Scientist: The target is the Fic/DOC family N-terminal region from Bacteroidales: MSPLKEINAIFVKSNKLINFLYSSMYTPPFTISSRAIHLIADISALVERYAIRMEQEDALLLRKINRIKTIQGSLAIEGNTLSESQITDILDGKHIVAPIREIQEVRNAIKTYNSYHTA

The starting minibinder is: SQIDFLKVVLSGLISNRDVVKKVLRETDFLDSEIKDIFIQMEEKYNEAIDEVSEQLEEEIKNQ

Predicted structure:
């Protein structure tokens, strides 16, 4: 996750600006236009939307990882040799170099898993 | 002073916008909703920078 530093920086920087504005509004009377205040509030809402979306993405990633592990483990019992990385590539529609039979077994397992776990 | 206050706000807005701009320039977004959020953040920062810049200019002229 190479953008984690930027994510934290955006959250920290937005909070610092908001805290500065609130502190300044309660000290000797500094003013800022109502429109600027609304724009900064809009940005804070966007930062919060980003944080919520990132939490959802982490949950979706975990579900994908667990599905791949389940498929790989089930197929390995039956002699399939494809790795989690290769199964991930098949799920993502990428081309891999592997025995056609094993690729088809993964595709069939993905279909079975999807029909069993979809609600 | 009011002018010093607005300079601090403006400096913070520009610094924050530049981080967002760097993320947009340097990140290959897989999630289009997250990309859109960053685009909107940059747009809002630019609008806020313009607004505070205009207020700062007015305060300087009234000195």
């Amino acid at each position: 996750m190479s953008p984690l530093k930027e994510i934290n920086a955006i959250f920290v920087k937005s909070n610092k600006l908001i805290n500065f504005l609130y502190s300044s509004m309660y000290t000797p009377p500094f003013t800022i236009s109502s429109r600027a205040i609304h724009l900064i509030a809009d940005i804070s809402a966007l930062v919060e939307r980003y944080a919520i979306r990132m939490e959802q993405e982490d949950a979706l990633l975990l579900r994908k990882i667990n599905r791949i592990k389940t498929i790989q483990g089930s197929l390995a019992i039956e002699g399939n040799t494809l790795s989690e990385s290769q199964i991930t590539d098949i799920l993502d529609g990428k081309h891999i170099v592997a025995p056609i039979r094993e690729i088809q077994e993964v595709r069939n397992a993905i279909k079975t898993y999807n029909s069993y776990h979809t609600a | 002073s009011q002018i010093d206050f607005l300079k601090v706000v403006l400096s913070g807005l520009i610094s924050n916008r530049d981080v967002v701009k760097k993320v947009l320039r340097e990140t290959d977004f897989l999630d289009s909703e997250i990309k859109d959020i960053f685009i909107q953040m940059e747009e809002k920062y630019n609008e806020a920078i313009d607004e505070v810049s205009e207020q700062l200019e007015e305060e300087i002229k009234n000195q």

How does it sit?

Colleague: Its first helix lies along the target's Ile10, Leu17 and Phe20, and its second along Leu39, Ile43, Leu46 and Tyr50. Acidic binder residues meet the target's Arg35 and Arg53, and both ends reach the target loop around Thr31. All structures and effects here come from computation, not experiment. We compare each variant with the reference, the best design so far.

Scientist: With valine 9 to methionine, phenylalanine 38 to tyrosine and valine 52 to leucine, is binding tightened or loosened?

Colleague: Loosened, by the prediction. Met9 still meets the target's Phe20 and Leu52 adds its Ala36, but Tyr38 loses its Tyr50. A hydroxyl may suit that greasy patch poorly.

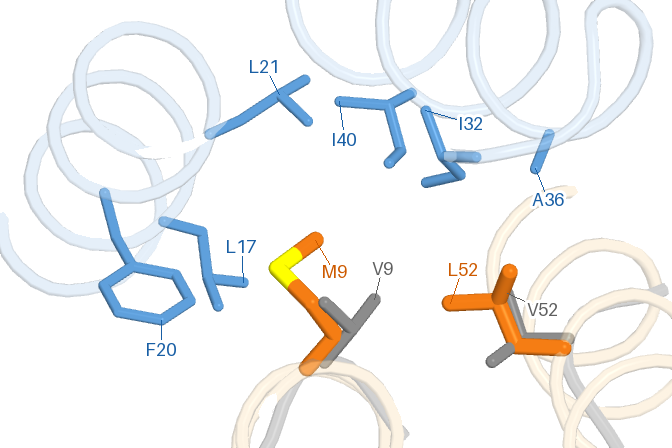
Valine 9 to methionine and valine 52 to leucine near the target's Phe20, Ile32 and Ala36, with old side chains gray, new ones orange and target residues blue. Dashes in these pictures mark polar contacts in a single prediction; the description keeps to bonds found in a majority of the models.

Scientist: Can you tell me whether aspartate 31 to glutamate, isoleucine 37 to leucine and glutamate 47 to glutamine damage the interface?

Colleague: No, predicted binding holds. Glu31 keeps the salt bridge to the target's Arg53, and Gln47 trades a bridge to its Arg35 for a hydrogen bond. Leu37 gives up only its Leu46.

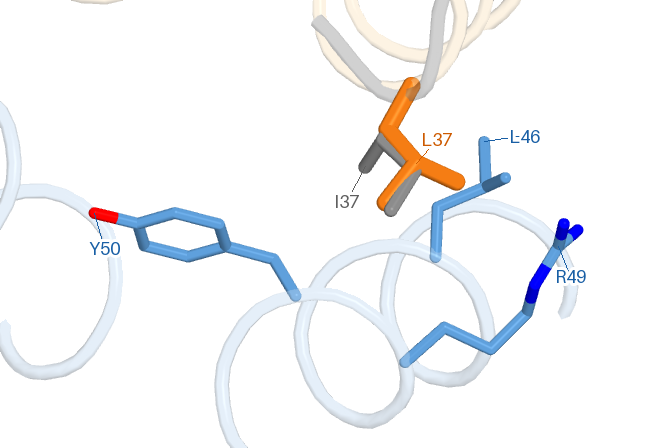
Isoleucine 37 to leucine beside the target's Leu46, Arg49 and Tyr50.

Scientist: True or false: methionine 41 to isoleucine, glutamate 51 to aspartate and glutamine 55 to tyrosine weaken the binder.

Colleague: False; computed binding barely shifts. The shorter Asp51 loses the bridge to the target's Arg35, but Ile41 adds packing on its Val47 and Tyr55 on its Thr31, perhaps compensating.

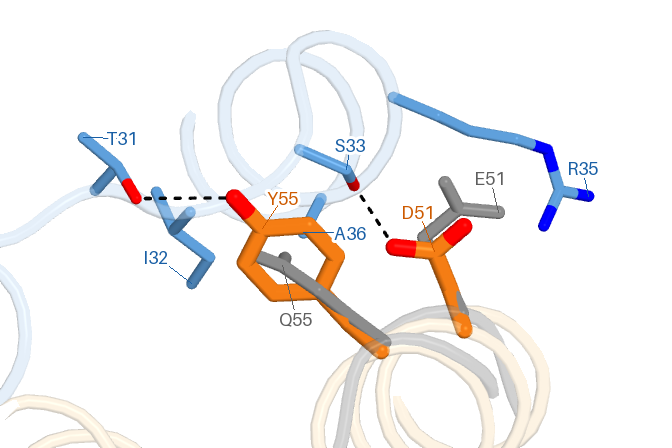
Glutamate 51 to aspartate and glutamine 55 to tyrosine near the target's Thr31, Ser33 and Arg35.

Scientist: Should I prioritize aspartate 31 to arginine, methionine 41 to tyrosine and lysine 44 to leucine?

Colleague: No, expected binding falls. Salt bridges to the target's Arg53 and Asp42 disappear. Arg31 pairs with its Glu57 instead, and Tyr41 hydrogen-bonds to its backbone, but apparently that isn't enough.

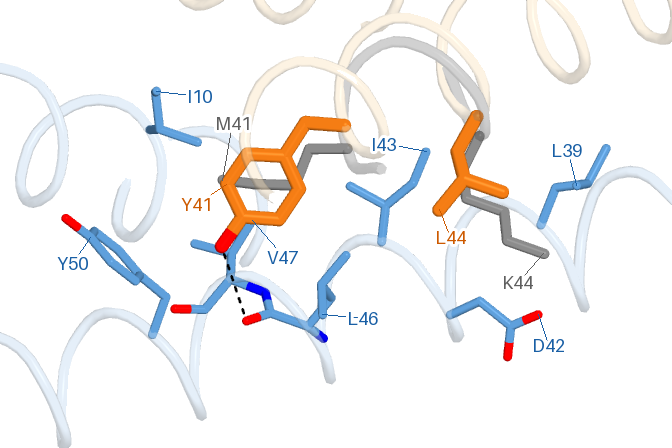
Methionine 41 to tyrosine and lysine 44 to leucine near the target's Asp42, Leu46 and Val47.

Scientist: Does the variant with valine 8 to isoleucine, aspartate 31 to glutamate and glutamate 51 to lysine bind less well than the reference?

Colleague: No, about as well in the model. Ile8 and Glu31 keep their main partners. Lys51 loses polar links to the target's Ser33 and Arg35, so those look dispensable here.

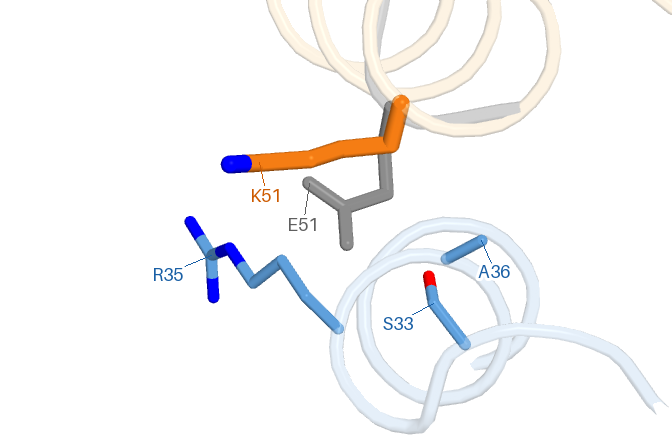
Glutamate 51 to lysine beside the target's Ser33, Arg35 and Ala36.

Scientist: Do glutamate 33 to tryptophan, lysine 44 to valine and glutamine 55 to asparagine tighten or loosen binding?

Colleague: They loosen it, as modelled. Asn55 still bonds to the target's Ser33 and Trp33 packs broadly, but both bridges to the target's Arg53 vanish, along with the one to its Asp42. Extra packing seems a poor substitute.

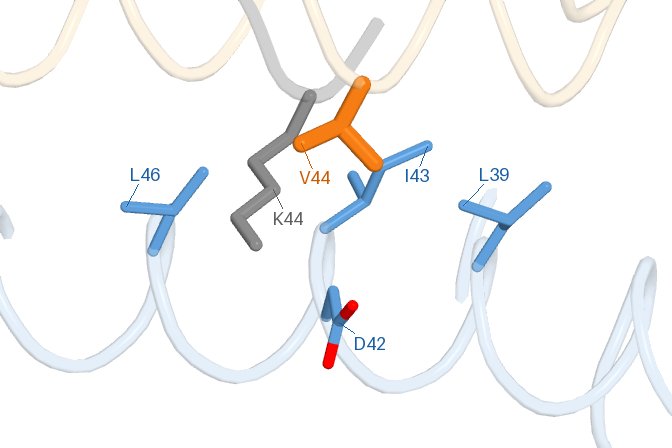
Lysine 44 to valine near the target's Leu39, Asp42 and Ile43.

Scientist: Would glutamine 2 to asparagine, valine 20 to leucine and lysine 22 to histidine damage the interface?

Colleague: No, they're predicted to benefit binding, and this becomes the reference. Asn2 and Leu20 keep the target's Thr31 and Ile10 as partners. His22 hydrogen-bonds to its Glu6, which lysine only grazed, and the binder's Tyr45 gains a bond to its Ser14. Either might help.

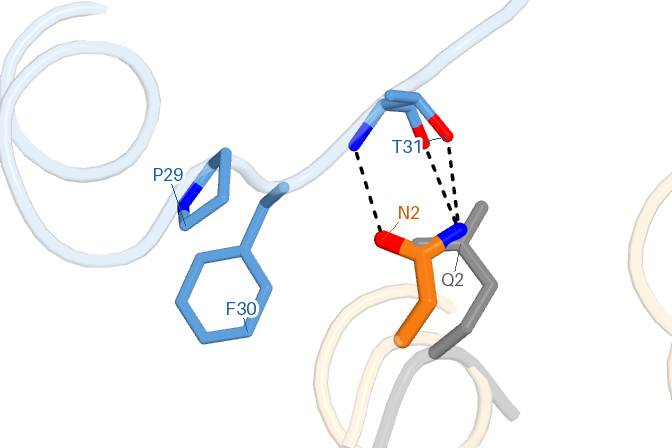
Glutamine 2 to asparagine beside the target's Pro29, Phe30 and Thr31.

Scientist: True or false: asparagine 2 to aspartate, phenylalanine 38 to tryptophan and alanine 48 to isoleucine weaken binding.

Colleague: True, greatly, by the prediction. No reliable bound arrangement emerges, so there are no new contacts to read. Larger side chains might crowd the target's Ile10 and Leu39, where Phe38 and Ala48 fit, but that's conjecture.

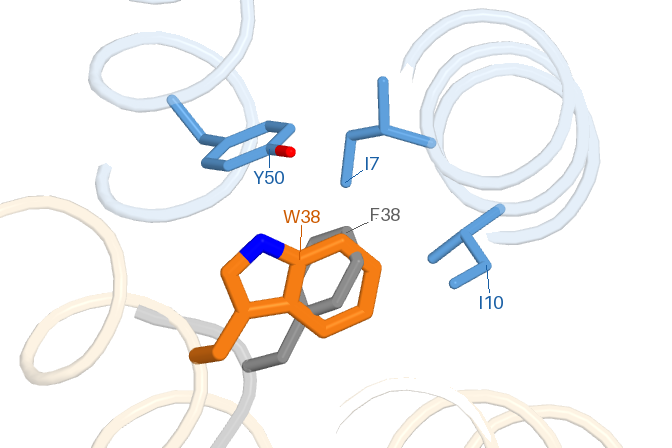
Phenylalanine 38 to tryptophan near the target's Ile7, Ile10 and Tyr50.

Scientist: Should I prioritize phenylalanine 5 to lysine, glycine 12 to phenylalanine and serine 15 to aspartate?

Colleague: Yes, predicted binding rises, and all three carry forward. Lys5 gives up some packing but hydrogen-bonds to the target's backbone at Thr27 and Pro29, where carbonyls would suit its amine. Phe12 covers the target's Lys16, Leu17 and Phe20, which glycine left largely bare. Asp15 loses serine's bond to its Lys13. Their separate contributions are unknown.

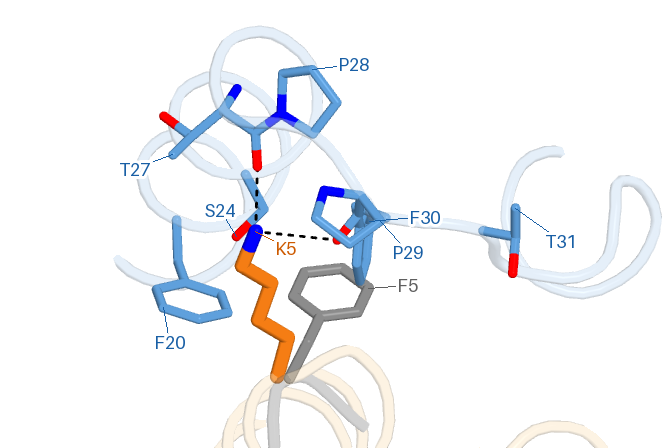
Phenylalanine 5 to lysine near the target's Phe20, Thr27, Pro29 and Phe30.

Scientist: With valine 9 to leucine, valine 19 to alanine and glutamine 40 to glutamate, does it bind less well?

Colleague: No, it's computed to bind better, making it the new reference. Leu9 and Ala19 keep the target's Phe20 and Lys13, while Glu40's charge adds a bridge to its Arg49. The binder's Thr27 and Phe29 also settle against the target's Pro3 and Ile7. Both gains plausibly contribute.

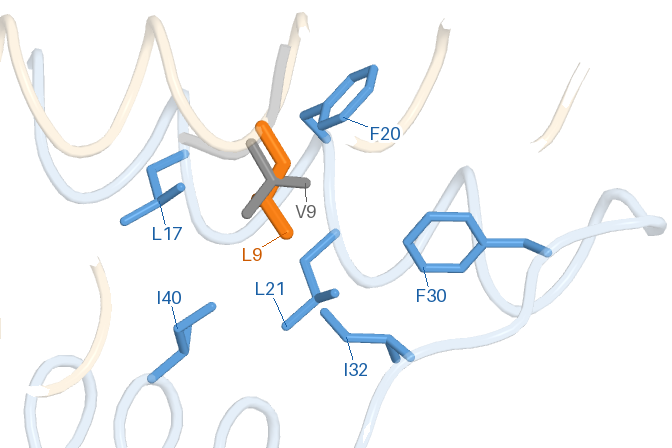
Valine 9 to leucine near the target's Leu17, Phe20 and Ile32.

Scientist: Tighter or looser with aspartate 15 to glycine, glutamate 33 to glutamine and methionine 41 to glutamine?

Colleague: Much looser, the model suggests. Neutral Gln33 cannot form the salt bridge to the target's Arg53, and polar Gln41 loses its Val47. Position 15 has no stable partner either way, though glycine may destabilize the helix.

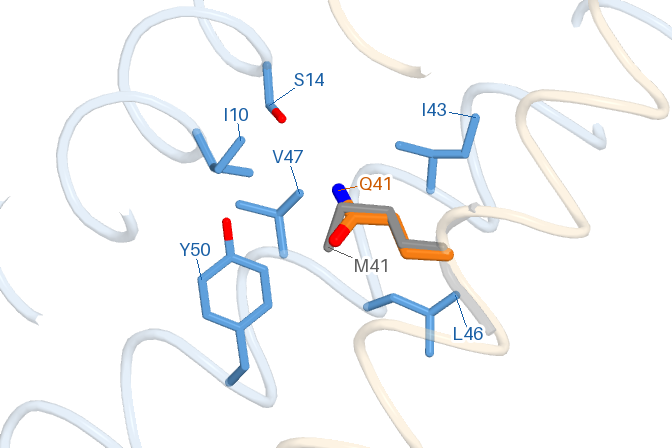
Methionine 41 to glutamine near the target's Ile43, Leu46 and Val47.

Scientist: Can you say whether lysine 5 to phenylalanine, histidine 22 to lysine and aspartate 31 to serine damage the interface?

Colleague: Yes, predicted binding suffers badly. Phe5 packs on the target's Phe20 but cannot bond to the loop backbone, and Ser31 drops the bridge to its Arg53. His22 was by now only brushing the target, so it probably matters less.

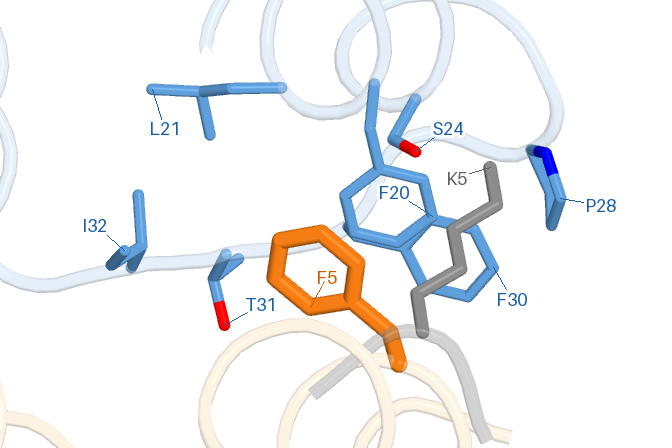
Lysine 5 to phenylalanine near the target's Phe20, Ser24 and Phe30.

Scientist: True or false: lysine 5 to phenylalanine, phenylalanine 12 to alanine and glutamate 51 to aspartate make a weaker binder.

Colleague: True, far weaker in the prediction. The loop bonds go again, and little Ala12 uncovers the target's Lys16 and Phe20. Asp51 loses the bridge to its Arg35, but an earlier variant tolerated that, so I suspect the other two.

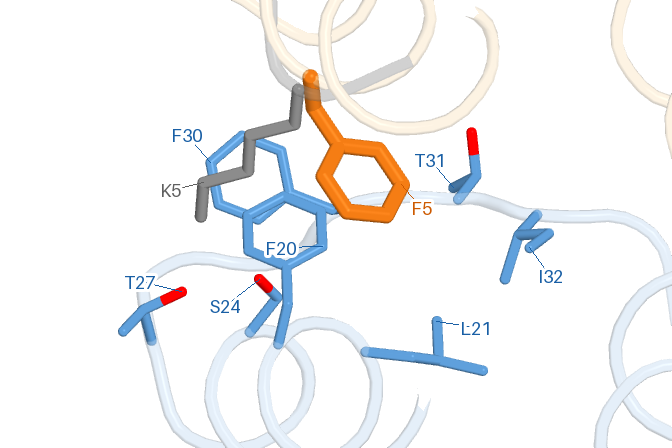
Lysine 5 to phenylalanine beside the target's Phe20, Thr27 and Phe30.

Scientist: Should I prioritize leucine 20 to phenylalanine, valine 23 to tyrosine and isoleucine 34 to phenylalanine?

Colleague: No, expected binding falls sharply. Tyr23 and Phe34 both reach the target's Tyr50, but Phe20 nearly loses its Ile10, and the binder's loop leaves its Pro3 and Ile7. Three added rings may overfill this region.

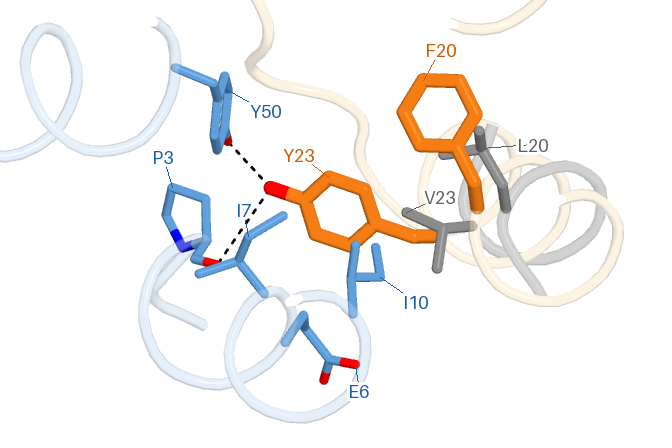
Valine 23 to tyrosine and leucine 20 to phenylalanine near the target's Ile7, Ile10 and Tyr50.

Scientist: Does the variant with lysine 5 to tyrosine, aspartate 15 to lysine and tyrosine 45 to threonine bind less well?

Colleague: Yes, far less well, as computed. Tyr5 rests on the target loop without lysine's hydrogen bonds. Thr45 seems too short for the target's Ser14 and Leu17, and scarcely reaches its Ile43. Position 15 still lacks a steady partner.

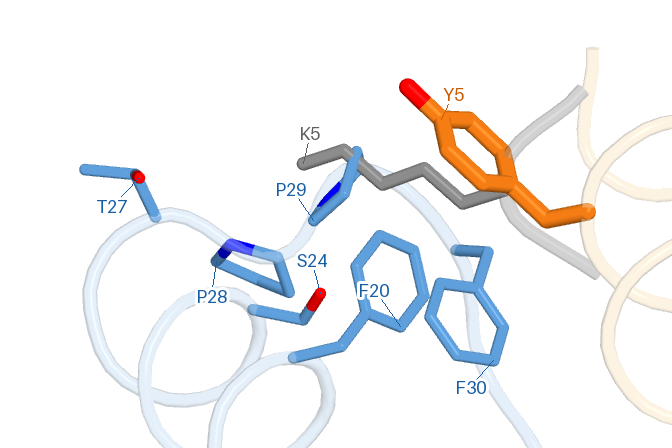
Lysine 5 to tyrosine beside the target's Thr27, Pro29 and Phe30.

Scientist: With leucine 13 to glutamine, threonine 27 to methionine and glutamate 33 to lysine, is binding tightened or loosened?

Colleague: Greatly loosened, by the prediction, with no trustworthy placement of the binder. Going by the old contacts, Lys33 might repel the target's Arg53, Gln13 could put a polar group against its Leu17, and Met27 may fit poorly at its Pro3.

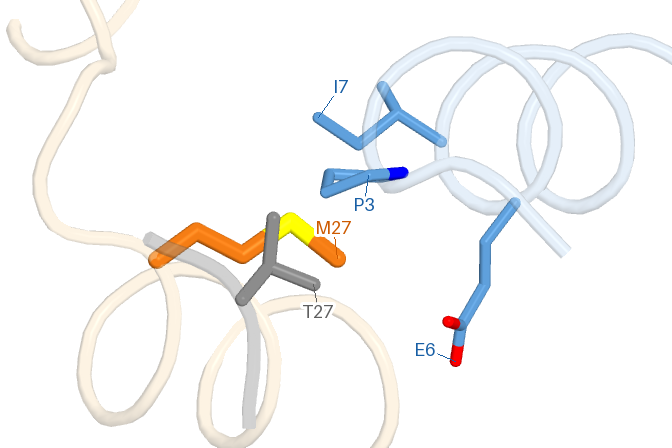
Threonine 27 to methionine near the target's Pro3, Glu6 and Ile7.

Scientist: Would leucine 13 to alanine, methionine 41 to leucine and glutamate 47 to glutamine harm the interface?

Colleague: No, modelled binding holds. Ala13 mostly lets go of the target's Leu17, but the binder's Leu9 picks it up. Leu41 stays hydrophobic, trading the target's Val47 for Ile43, and Gln47 loses the bridge to its Arg35 without evident cost.

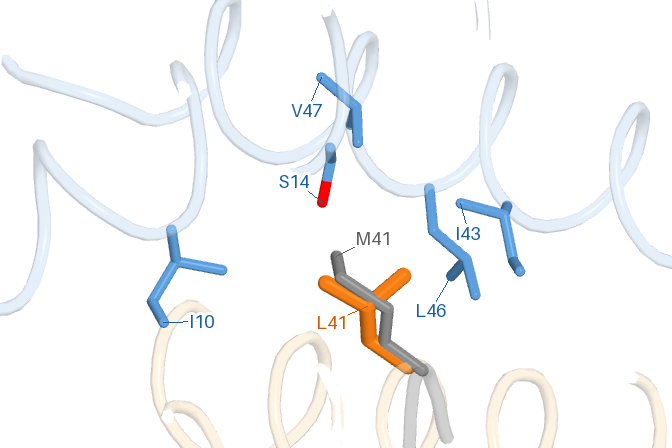
Methionine 41 to leucine near the target's Ile43, Leu46 and Val47.

Scientist: True or false: lysine 5 to leucine, methionine 41 to valine and glutamate 51 to serine weaken it.

Colleague: True, and the predicted drop is large. Leu5 keeps the target's Phe30 but no backbone bonds. The smaller Val41 loses its Val47, and Ser51 retains only its Ser33. The losses may add up.

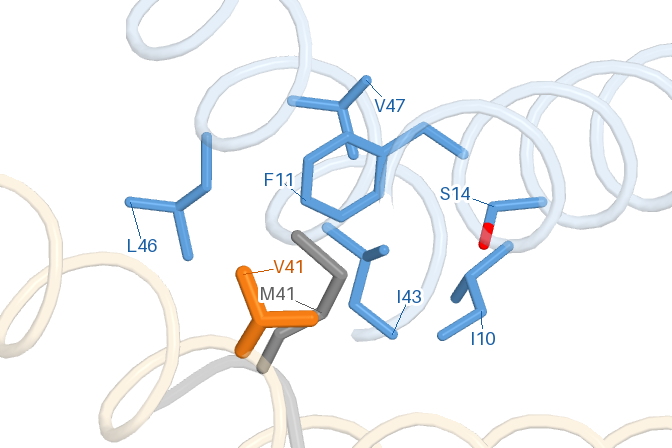
Methionine 41 to valine near the target's Ile43, Leu46 and Val47.

Scientist: Should I prioritize asparagine 2 to methionine, lysine 5 to isoleucine and threonine 27 to lysine?

Colleague: No, computed binding falls steeply. Met2 and Ile5 are nonpolar and lose the backbone bonds to the target's Thr27, Pro29 and Thr31, while Lys27 leaves its Pro3. That probably loosens both ends of the first helix.

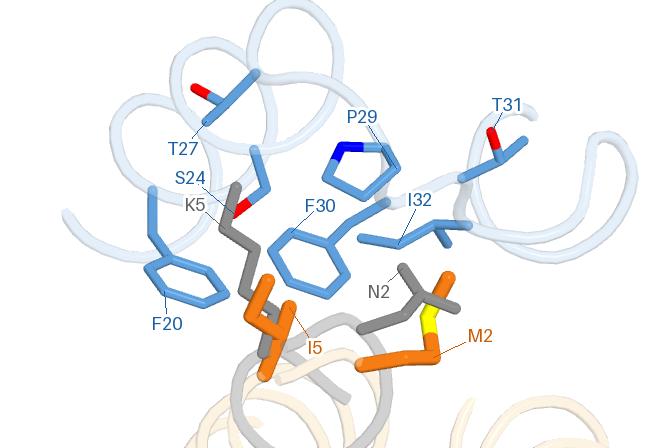
Lysine 5 to isoleucine and asparagine 2 to methionine near the target's Thr27, Pro29 and Thr31.

Scientist: Which design is best overall?

Colleague: The one carrying Asn2, Lys5, Leu9, Phe12, Asp15, Ala19, Leu20, His22 and Glu40. It has a confidently modelled interface and is predicted to bind far better than the start: SNIDKLKVLLSFLIDNRDALKHVLRETDFLDSEIKDIFIEMEEKYNEAIDEVSEQLEEEIKNQ

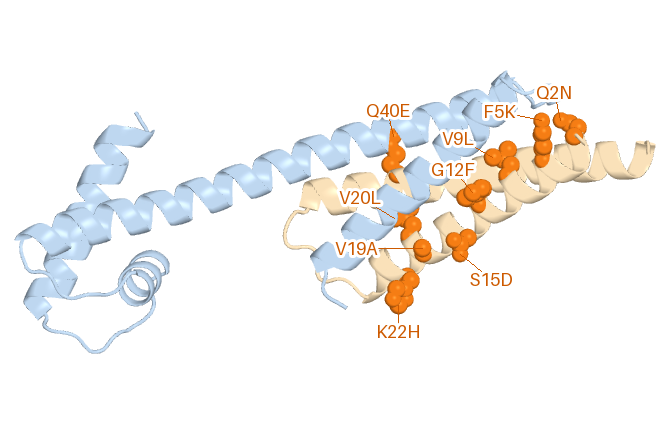
The whole final complex, with the target pale blue, the binder pale orange and side chains that differ from the start as orange spheres.

Scientist: So what does this target want from a binder?

Colleague: Mutations come in groups, so each preference is an inference. The predictions favor hydrogen-bond donors, Asn2 and Lys5, against the target's loop backbone, with Phe12 covering its Leu17 and Phe20. They favor Phe38 by the target's Ile10 and Tyr50, Tyr45 by its Ser14, and methionine, leucine or isoleucine at binder position 41. Acids at binder positions 31, 33 and 40 suit the target's Arg53 and Arg49, and Lys44 suits its Asp42. Bridges to its Arg35 look more negotiable.

The predictions argue against replacing Lys5 with a hydrophobic or aromatic residue, removing the charges at 31, 33 or 44, enlarging Thr27 or Phe38, and crowding several new rings around the target's Ile10 and Tyr50.